Binder mutations against an Anaeromyxobacter hydrogenase maturation protease

The starting design was a 63-residue, three-helix minibinder against a hydrogenase maturation protease from an unclassified Anaeromyxobacter. All structures and binding changes were computed, and none was confirmed by measurement.

Target: MSTPRIAVIGIGNVLTGDDAVGPHVVRVFEARYAVPPDVQVMDAGTPGYDLTAFIAGLEALVLVDAVKAKAAPGTRRVYDKEELLHKAPVLAMSPHEPGVREALMNAEFMGVSPKVVKLVGVVPASVATGIGLSPEVRAAIEGAVAQVAQELAALGVAVTERVPAAEPDLWWEKPRG

Starting binder: PSYYARFFDRFGYDDAEAEAYTRRFLRGFLRALQRRYGLSDRLRRALFRFLYRRIMDDYYYGD

Predicted complex (target, then binder):
């Protein structure tokens, strides 16, 4: 009850363009799907040092974040724990500290790293200050949400589509007033 | 091989990098404990020296 077995965590700053992709995907995912009580889905924003504490002790972790890769904006890349720890992918997270790699290394150092880690990464077009996803990244949202569902299903999680789907809480995109 | 020797070997760290990482980790960890439990600065620094020595002894000389 106090600690989930599995977590889906969206990471990013919703005020800096495509860096909102992590939070955006998890908010859409949670509006569209129900998961068992031992699975936590959360928009963590830019958690900094707290990321290590959240990662510690999980059986599995699915992260969603913007990633810097040699690919067109909107491209989806999936990384496993070994790739994150050893390839040190350049994540497009200018203000994220500690980064995903450092958080995983700290959890490994403490002996409490999840056995399974997957990062669903989306290549950004821009992370300049401003609310709103680029057309390329916005087009990638559906595929990234589906990828999260696939990764959970591969872990044996019962992912159930809500009928009807709820409205995603994209609070940062709401008009004034 | 010891736990910390295997950890740093896994990531390809040389001795200087292993020492630097261990210092950085312990500083962050102990400051978090200090905030949570109200440790004095004196105690925090003493724990740092003790834990750093234990970890690095394991790294260099442990089985």
């Amino acid at each position: 009850m106090s600690t989930p077995r599995i977590a889906v965590i969206g990471i990013g700053n919703v005020l800096t363009g495509d860096d909102a992709v992590g939070p955006h995907v998890v908010r859409v995912f949670e509006a569209r799907y129900a998961v068992p009580p031992d699975v936590q889905v959360m928009d963590a924003g830019t958690p900094g040092y707290d990321l290590t504490a959240f990662i510690a002790g999980l059986e599995a972790l699915v992260l969603v974040d913007a990633v810097k890769a040699k690919a067109a904006p909107g491209t989806r890349r999936v990384y496993d724990k070994e790739e994150l720890l050893h390839k040190a992918p350049v994540l497009a997270m200018s203000p994220h500290e500690p980064g995903v790699r450092e958080a995983l290394m700290n959890a490994e150092f403490m002996g409490v790293s999840p056995k399974v880690v997957k990062l669903v990464g989306v290549v950004p077009a821009s992370v300049a200050t401003g609310i709103g996803l680029s057309p390329e990244v916005r087009a990638a949202i559906e595929g990234a949400v589906a990828q999260v569902a696939q990764e959970l299903a591969a872990l044996g999680v019962a992912v159930t589509e809500r009928v009807p789907a709820a409205e995603p809480d994209l609070w940062w995109e709401k008009p004034r007033g | 091989p010891s736990y910390y020797a295997r950890f740093f070997d896994r990531f390809g760290y040389d001795d200087a990098e292993a020492e630097a990482y261990t210092r950085r980790f312990l500083r962050g960890f102990l400051r978090a404990l200090q905030r949570r439990y109200g440790l004095s600065d004196r105690l925090r620094r003493a724990l740092f020296r003790f834990l750093y020595r234990r970890i690095m002894d394991d790294y260099y000389y442990g089985d």

The binder gathered Tyr4, Phe7, Phe8, Tyr21, Thr22, Phe25 and Ile55 around the target's Phe109. Beside this cluster, binder Phe11 lay against target Leu85, His86 and Met105. Salt bridges joined binder Arg10 to target Glu82 and Glu108, and binder Arg24 to target Glu102. Each variant was built on, and compared with, the best design so far, called the incumbent.

1. The Y3F+F7Y variant's predicted engagement with the target faded. In helix 1, Tyr7 gained a hydrogen bond to the backbone of target Met105, while Phe3, lacking a hydroxyl, lost the one to target Glu108. The starting design remained the incumbent.

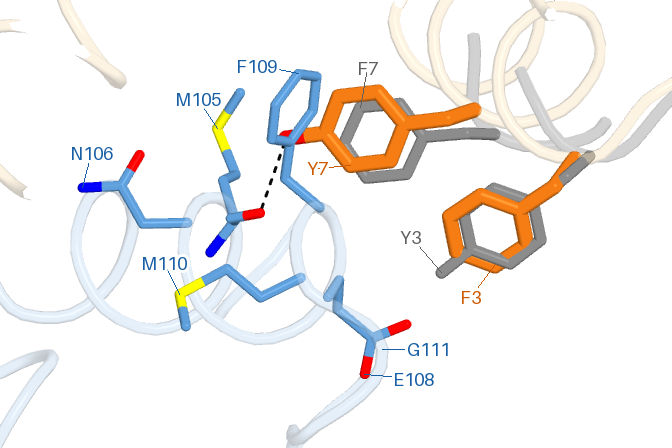
Y3F+F7Y near target Met105, Glu108 and Phe109, with old side chains gray, new ones orange and target residues blue. In every panel, a dashed line is a polar contact in that particular model; the text follows the consensus of the predictions, so the two can differ.

2. The Y3R+A16E+A32Y+R42A variant's predicted affinity increased. Arg3 hydrogen-bonded to the target backbone at Phe109 and Met110 instead of Glu108. In helix 2, the larger Tyr32 reached target Ala53 and Arg35 paired with target Asp50, although Tyr21 left target Met105. Positions 16 and 42 made no lasting contact. The wider footprint may have helped, and all four mutations were carried forward.

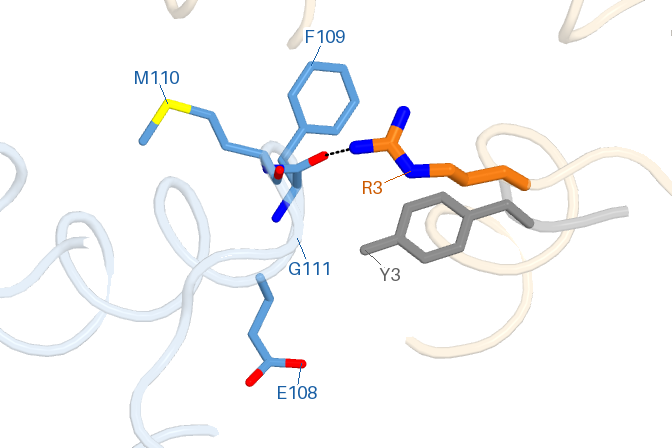
Y3R beside target Glu108, Phe109 and Met110.

3. Introducing G28P+Y32L decreased the binder's predicted affinity. Pro28 settled against target Tyr49, but Leu32 no longer reached target Ala53, and Arg35 parted from target Asp50. Proline, which lacks an amide hydrogen, may also have strained helix 2.

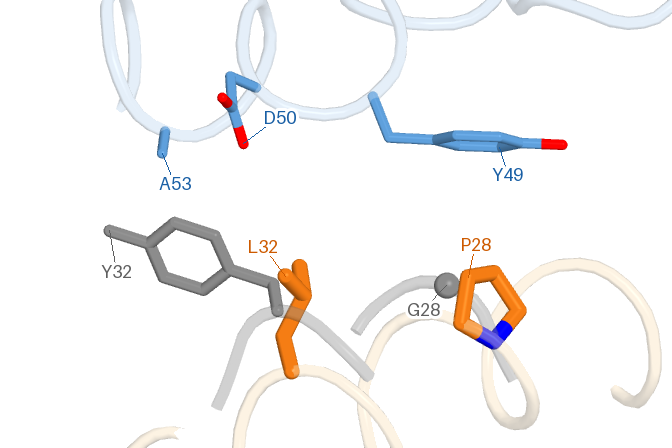
G28P+Y32L with target Tyr49, Asp50 and Ala53.

4. Calculations indicated that F7L+F11M+F29Q+I55V strongly disfavored complex formation. Leu7 lost target Met105, Gln29 lost target Met110, and Met11 exchanged packing against target Leu85 and His86 for a backbone hydrogen bond to Lys87. Val55 still met target Phe109, but the binder's Tyr32 and Arg35 contacts lapsed. Removing three rings probably left the interface underfilled.

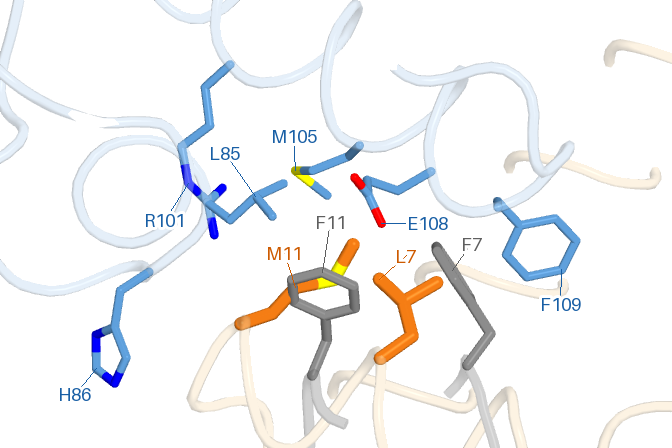
F7L+F11M facing target Leu85, His86, Met105 and Phe109.

5. For F25D+G28A, the computed effect on binding was strongly unfavorable, and no reliable pose emerged. Phe25 in helix 2 had rested on target Asn106, Phe109 and Met110. Burying a carboxylate there would probably be costly, although the mutation at position 28 may have contributed.

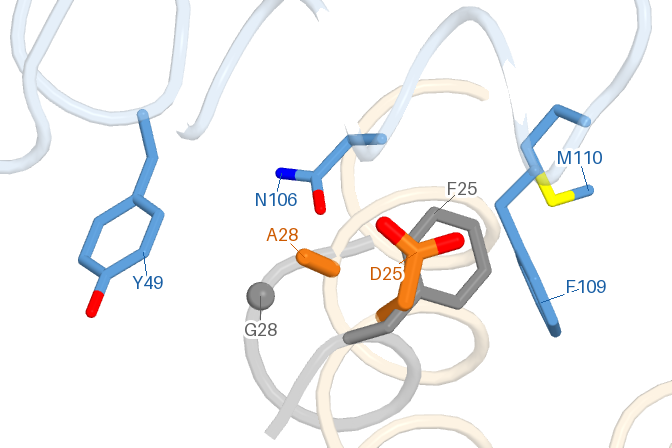
F25D+G28A with target Tyr49, Asn106, Phe109 and Met110.

6. With R3F+R10W, modelled engagement fell below the incumbent's. Phe3 gave up arginine's hydrogen bonds to the target backbone. Trp10 lay against target Leu85, His86 and Glu108 and hydrogen-bonded to His86, but could not form salt bridges. The new contacts apparently did not repay the loss of both arginines.

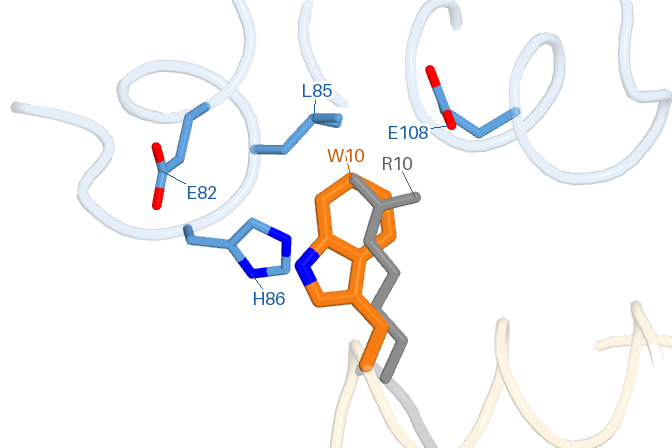
R10W among target Glu82, Leu85, His86 and Glu108.

7. The Y21F+F29L variant's predicted engagement intensified. In helix 2, Phe21 gave up the hydrogen bond to target Asn106 and met Met105 as well as Phe109, while Leu29 withdrew from target Met110. A plain ring may suit that nonpolar patch better, but neither mutation was tested alone. Both passed into the new incumbent.

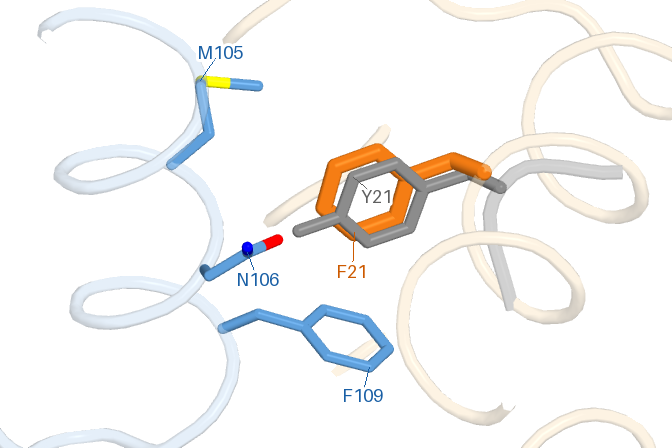
Y21F beside target Met105, Asn106 and Phe109.

8. The F11D+Y32N variant's predicted affinity decreased sharply, and the binder could not be placed with confidence. Phe11 had covered target Leu85, His86 and Met105, and Tyr32 had lain against target Asp50 and Ala53. Short polar side chains presumably could not replace those broad rings.

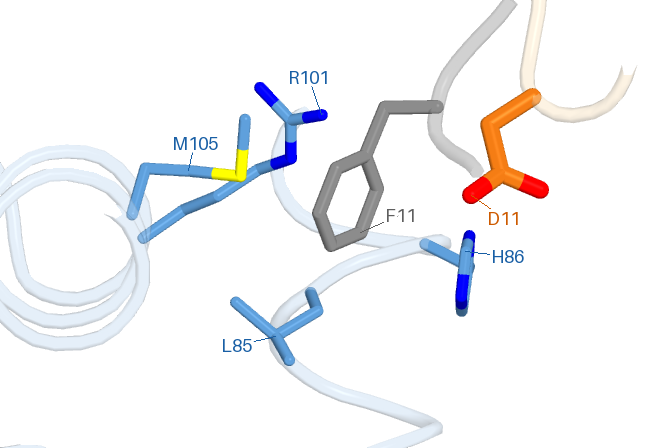
F11D, overlaid on the incumbent's pose, near target Leu85, His86 and Met105.

9. Introducing Y4N+F21Y+F25W+R35M greatly decreased predicted affinity. Asn4 only grazed target Phe109, and neutral Met35 lost the salt bridge to target Asp50. Tyr21 recovered its hydrogen bond to target Asn106 and Trp25 kept its predecessor's partners, so the visible losses lay at positions 4 and 35.

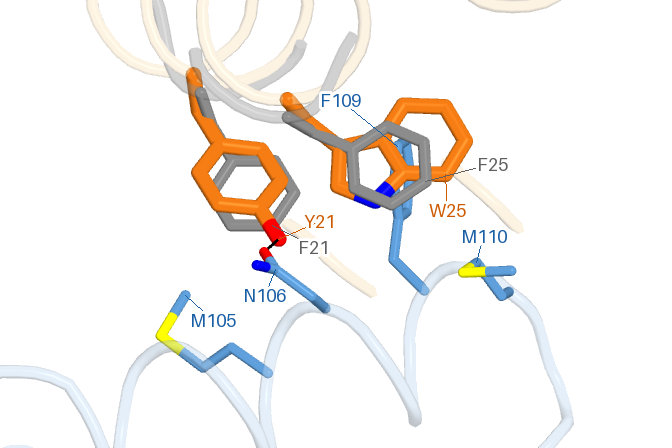
F21Y+F25W with target Met105, Asn106, Phe109 and Met110.

10. Calculations indicated that A20R+D57Y was roughly neutral toward complex formation. These positions, in helices 2 and 3, made no persistent target contact before or after, which probably explains the result. Neither mutation was kept.

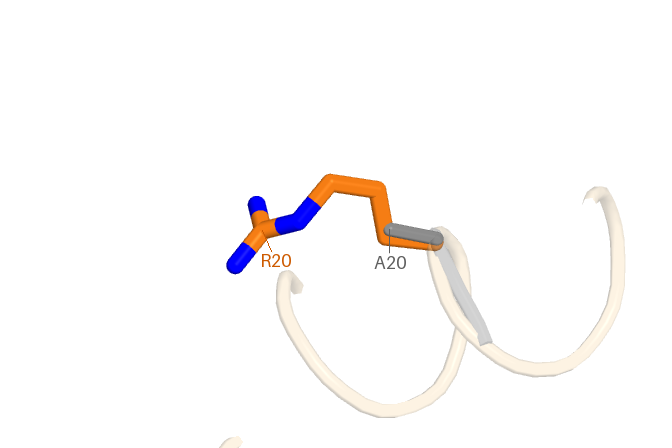
A20R, with no target residue near enough to draw.

11. For R10Y+F11Q+T22L+Y32M, the computed effect on binding was strongly unfavorable. Tyr10 lost the salt bridges, and Gln11 hydrogen-bonded to target His86 but left Leu85. Leu22 packed against target Phe109 and Met32 shifted to target Tyr49, apparently too little to offset the losses in helix 1.

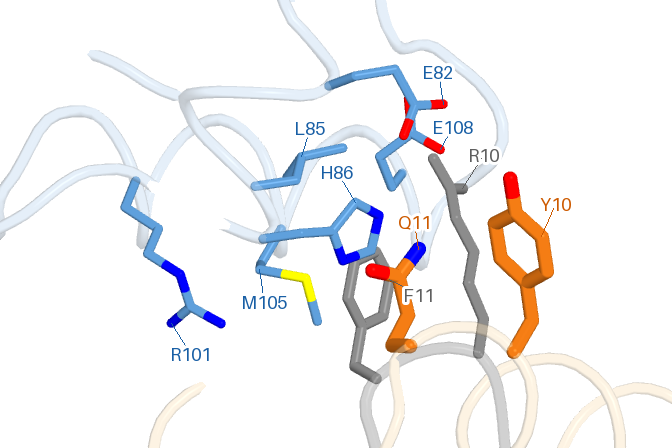
R10Y+F11Q near target Glu82, Leu85, His86 and Glu108.

12. With F7I+R35N, modelled engagement was reduced. Ile7 kept target Phe109 but lost Met105 and Glu108, suggesting that a branched chain could not span what the ring had. Asn35 lost target Asp50 and the binder's Tyr32 also disengaged, although Phe11 gained contacts with target Lys87 and Glu108.

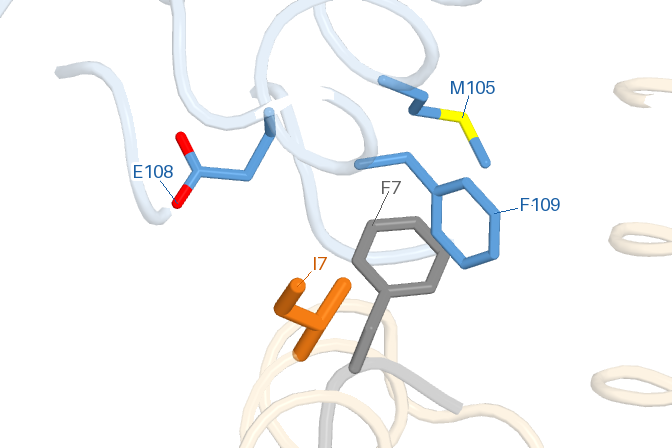
F7I beside target Met105, Glu108 and Phe109.

13. The Y4W+R10M+F25H+G28A variant's predicted engagement faded markedly. Its pose was uncertain, so new contacts could not explain the result. The mutations removed the charge facing target Glu82 and Glu108 and altered two rings around target Phe109, any of which might have mattered.

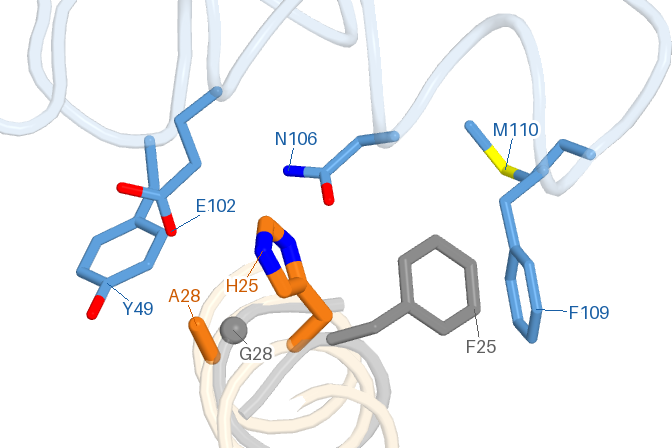
F25H+G28A, overlaid on the incumbent's pose, with target Tyr49, Asn106, Phe109 and Met110.

14. The F7Y+R10K variant's predicted affinity decreased steeply. Tyr7 hydrogen-bonded to the backbone of target Met105 but stopped packing against that residue. Lys10 retained a positive charge yet lost the bridges to target Glu82 and Glu108, which may require arginine's longer reach and forked tip.

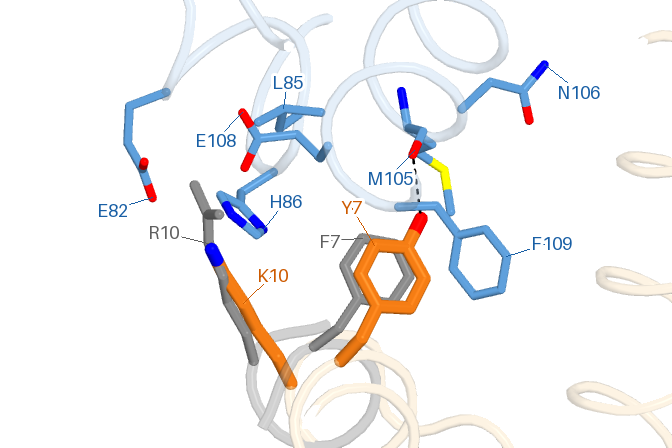
F7Y+R10K facing target Glu82, Met105, Glu108 and Phe109.

15. Introducing Y4R+F7N+R10K+F11L greatly decreased predicted affinity and left no dependable pose. Helix 1 lost its bridging arginine and three rings that had covered the target from Leu85 to Phe109, probably too much of its binding face.

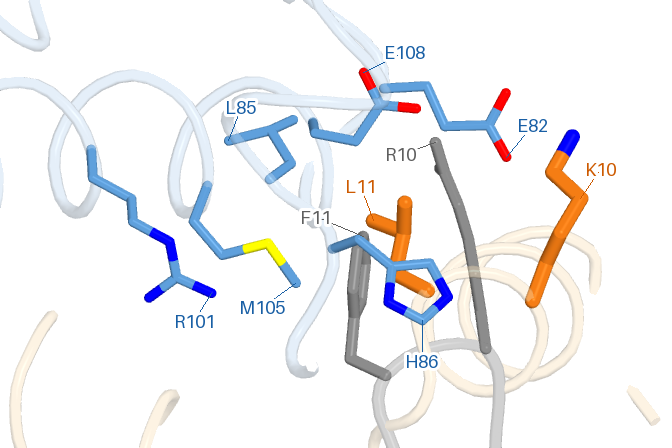
R10K+F11L near target Glu82, Leu85, His86 and Glu108.

16. Calculations indicated that F21L+R24Y+F25H+R31H strongly disfavored complex formation. No trustworthy pose was found. Helix 2 had surrendered the charge paired with target Glu102 and both its phenylalanines beside target Phe109, plausibly weakening electrostatics and packing together.

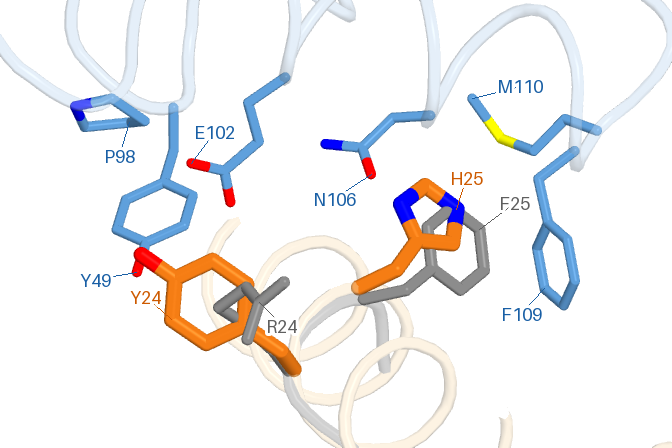
R24Y+F25H, overlaid on the incumbent's pose, with target Glu102, Asn106 and Phe109.

17. For F11Q+R31Y, the computed effect on binding was unfavorable. Gln11 kept target Met105 but lost Leu85 and His86, and Tyr31 found no stable partner. The binder's unmutated Arg10 lost its salt bridges, hinting that Phe11 helped position it. Binder Leu29 and Tyr32 gained contact with target Tyr49, apparently without compensating.

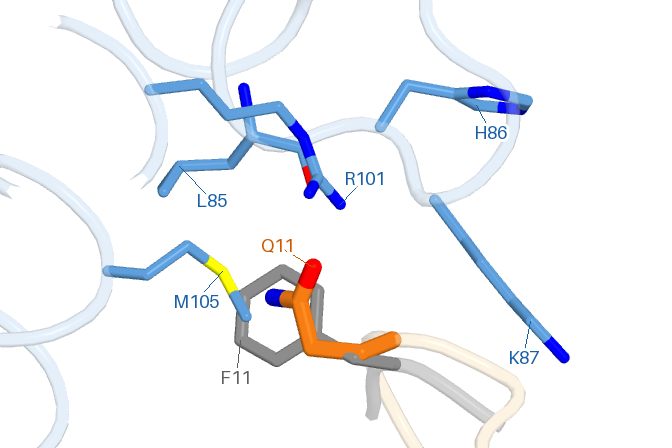
F11Q beside target Leu85, His86 and Met105.

The best design was variant 7, which carried Y3R+A16E+Y21F+F29L+A32Y+R42A. Its predicted binding was far better than the starting design's, and its interface was modelled with confidence.

Final binder: PSRYARFFDRFGYDDEEAEAFTRRFLRGLLRYLQRRYGLSDALRRALFRFLYRRIMDDYYYGD

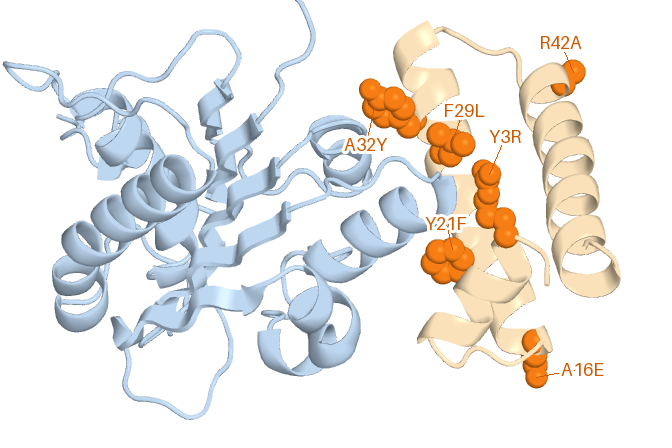
The final complex, with the target pale blue, the binder pale orange and side chains that differ from the start as orange spheres.

The predictions favored a largely aromatic enclosure for target Phe109 and Met105, built from binder Tyr4, Phe7, Phe8, Tyr13, Phe21, Phe25 and Ile55, with Phe11 extending it to target Leu85 and His86. Around it, they favored binder arginines at position 10 for target Glu82 and Glu108, at 24 for Glu102 and at 35 for Asp50, together with binder Tyr32 against target Asp50 and Ala53.

They disfavored variants with smaller or more polar side chains at binder positions 7, 11 and 25, proline in helix 2, or any tested replacement of Arg10, even lysine. Because mutations always came in groups, these individual preferences remain inferences. Overall, the predictions favored keeping ring packing and salt bridges over trading them for new hydrogen bonds.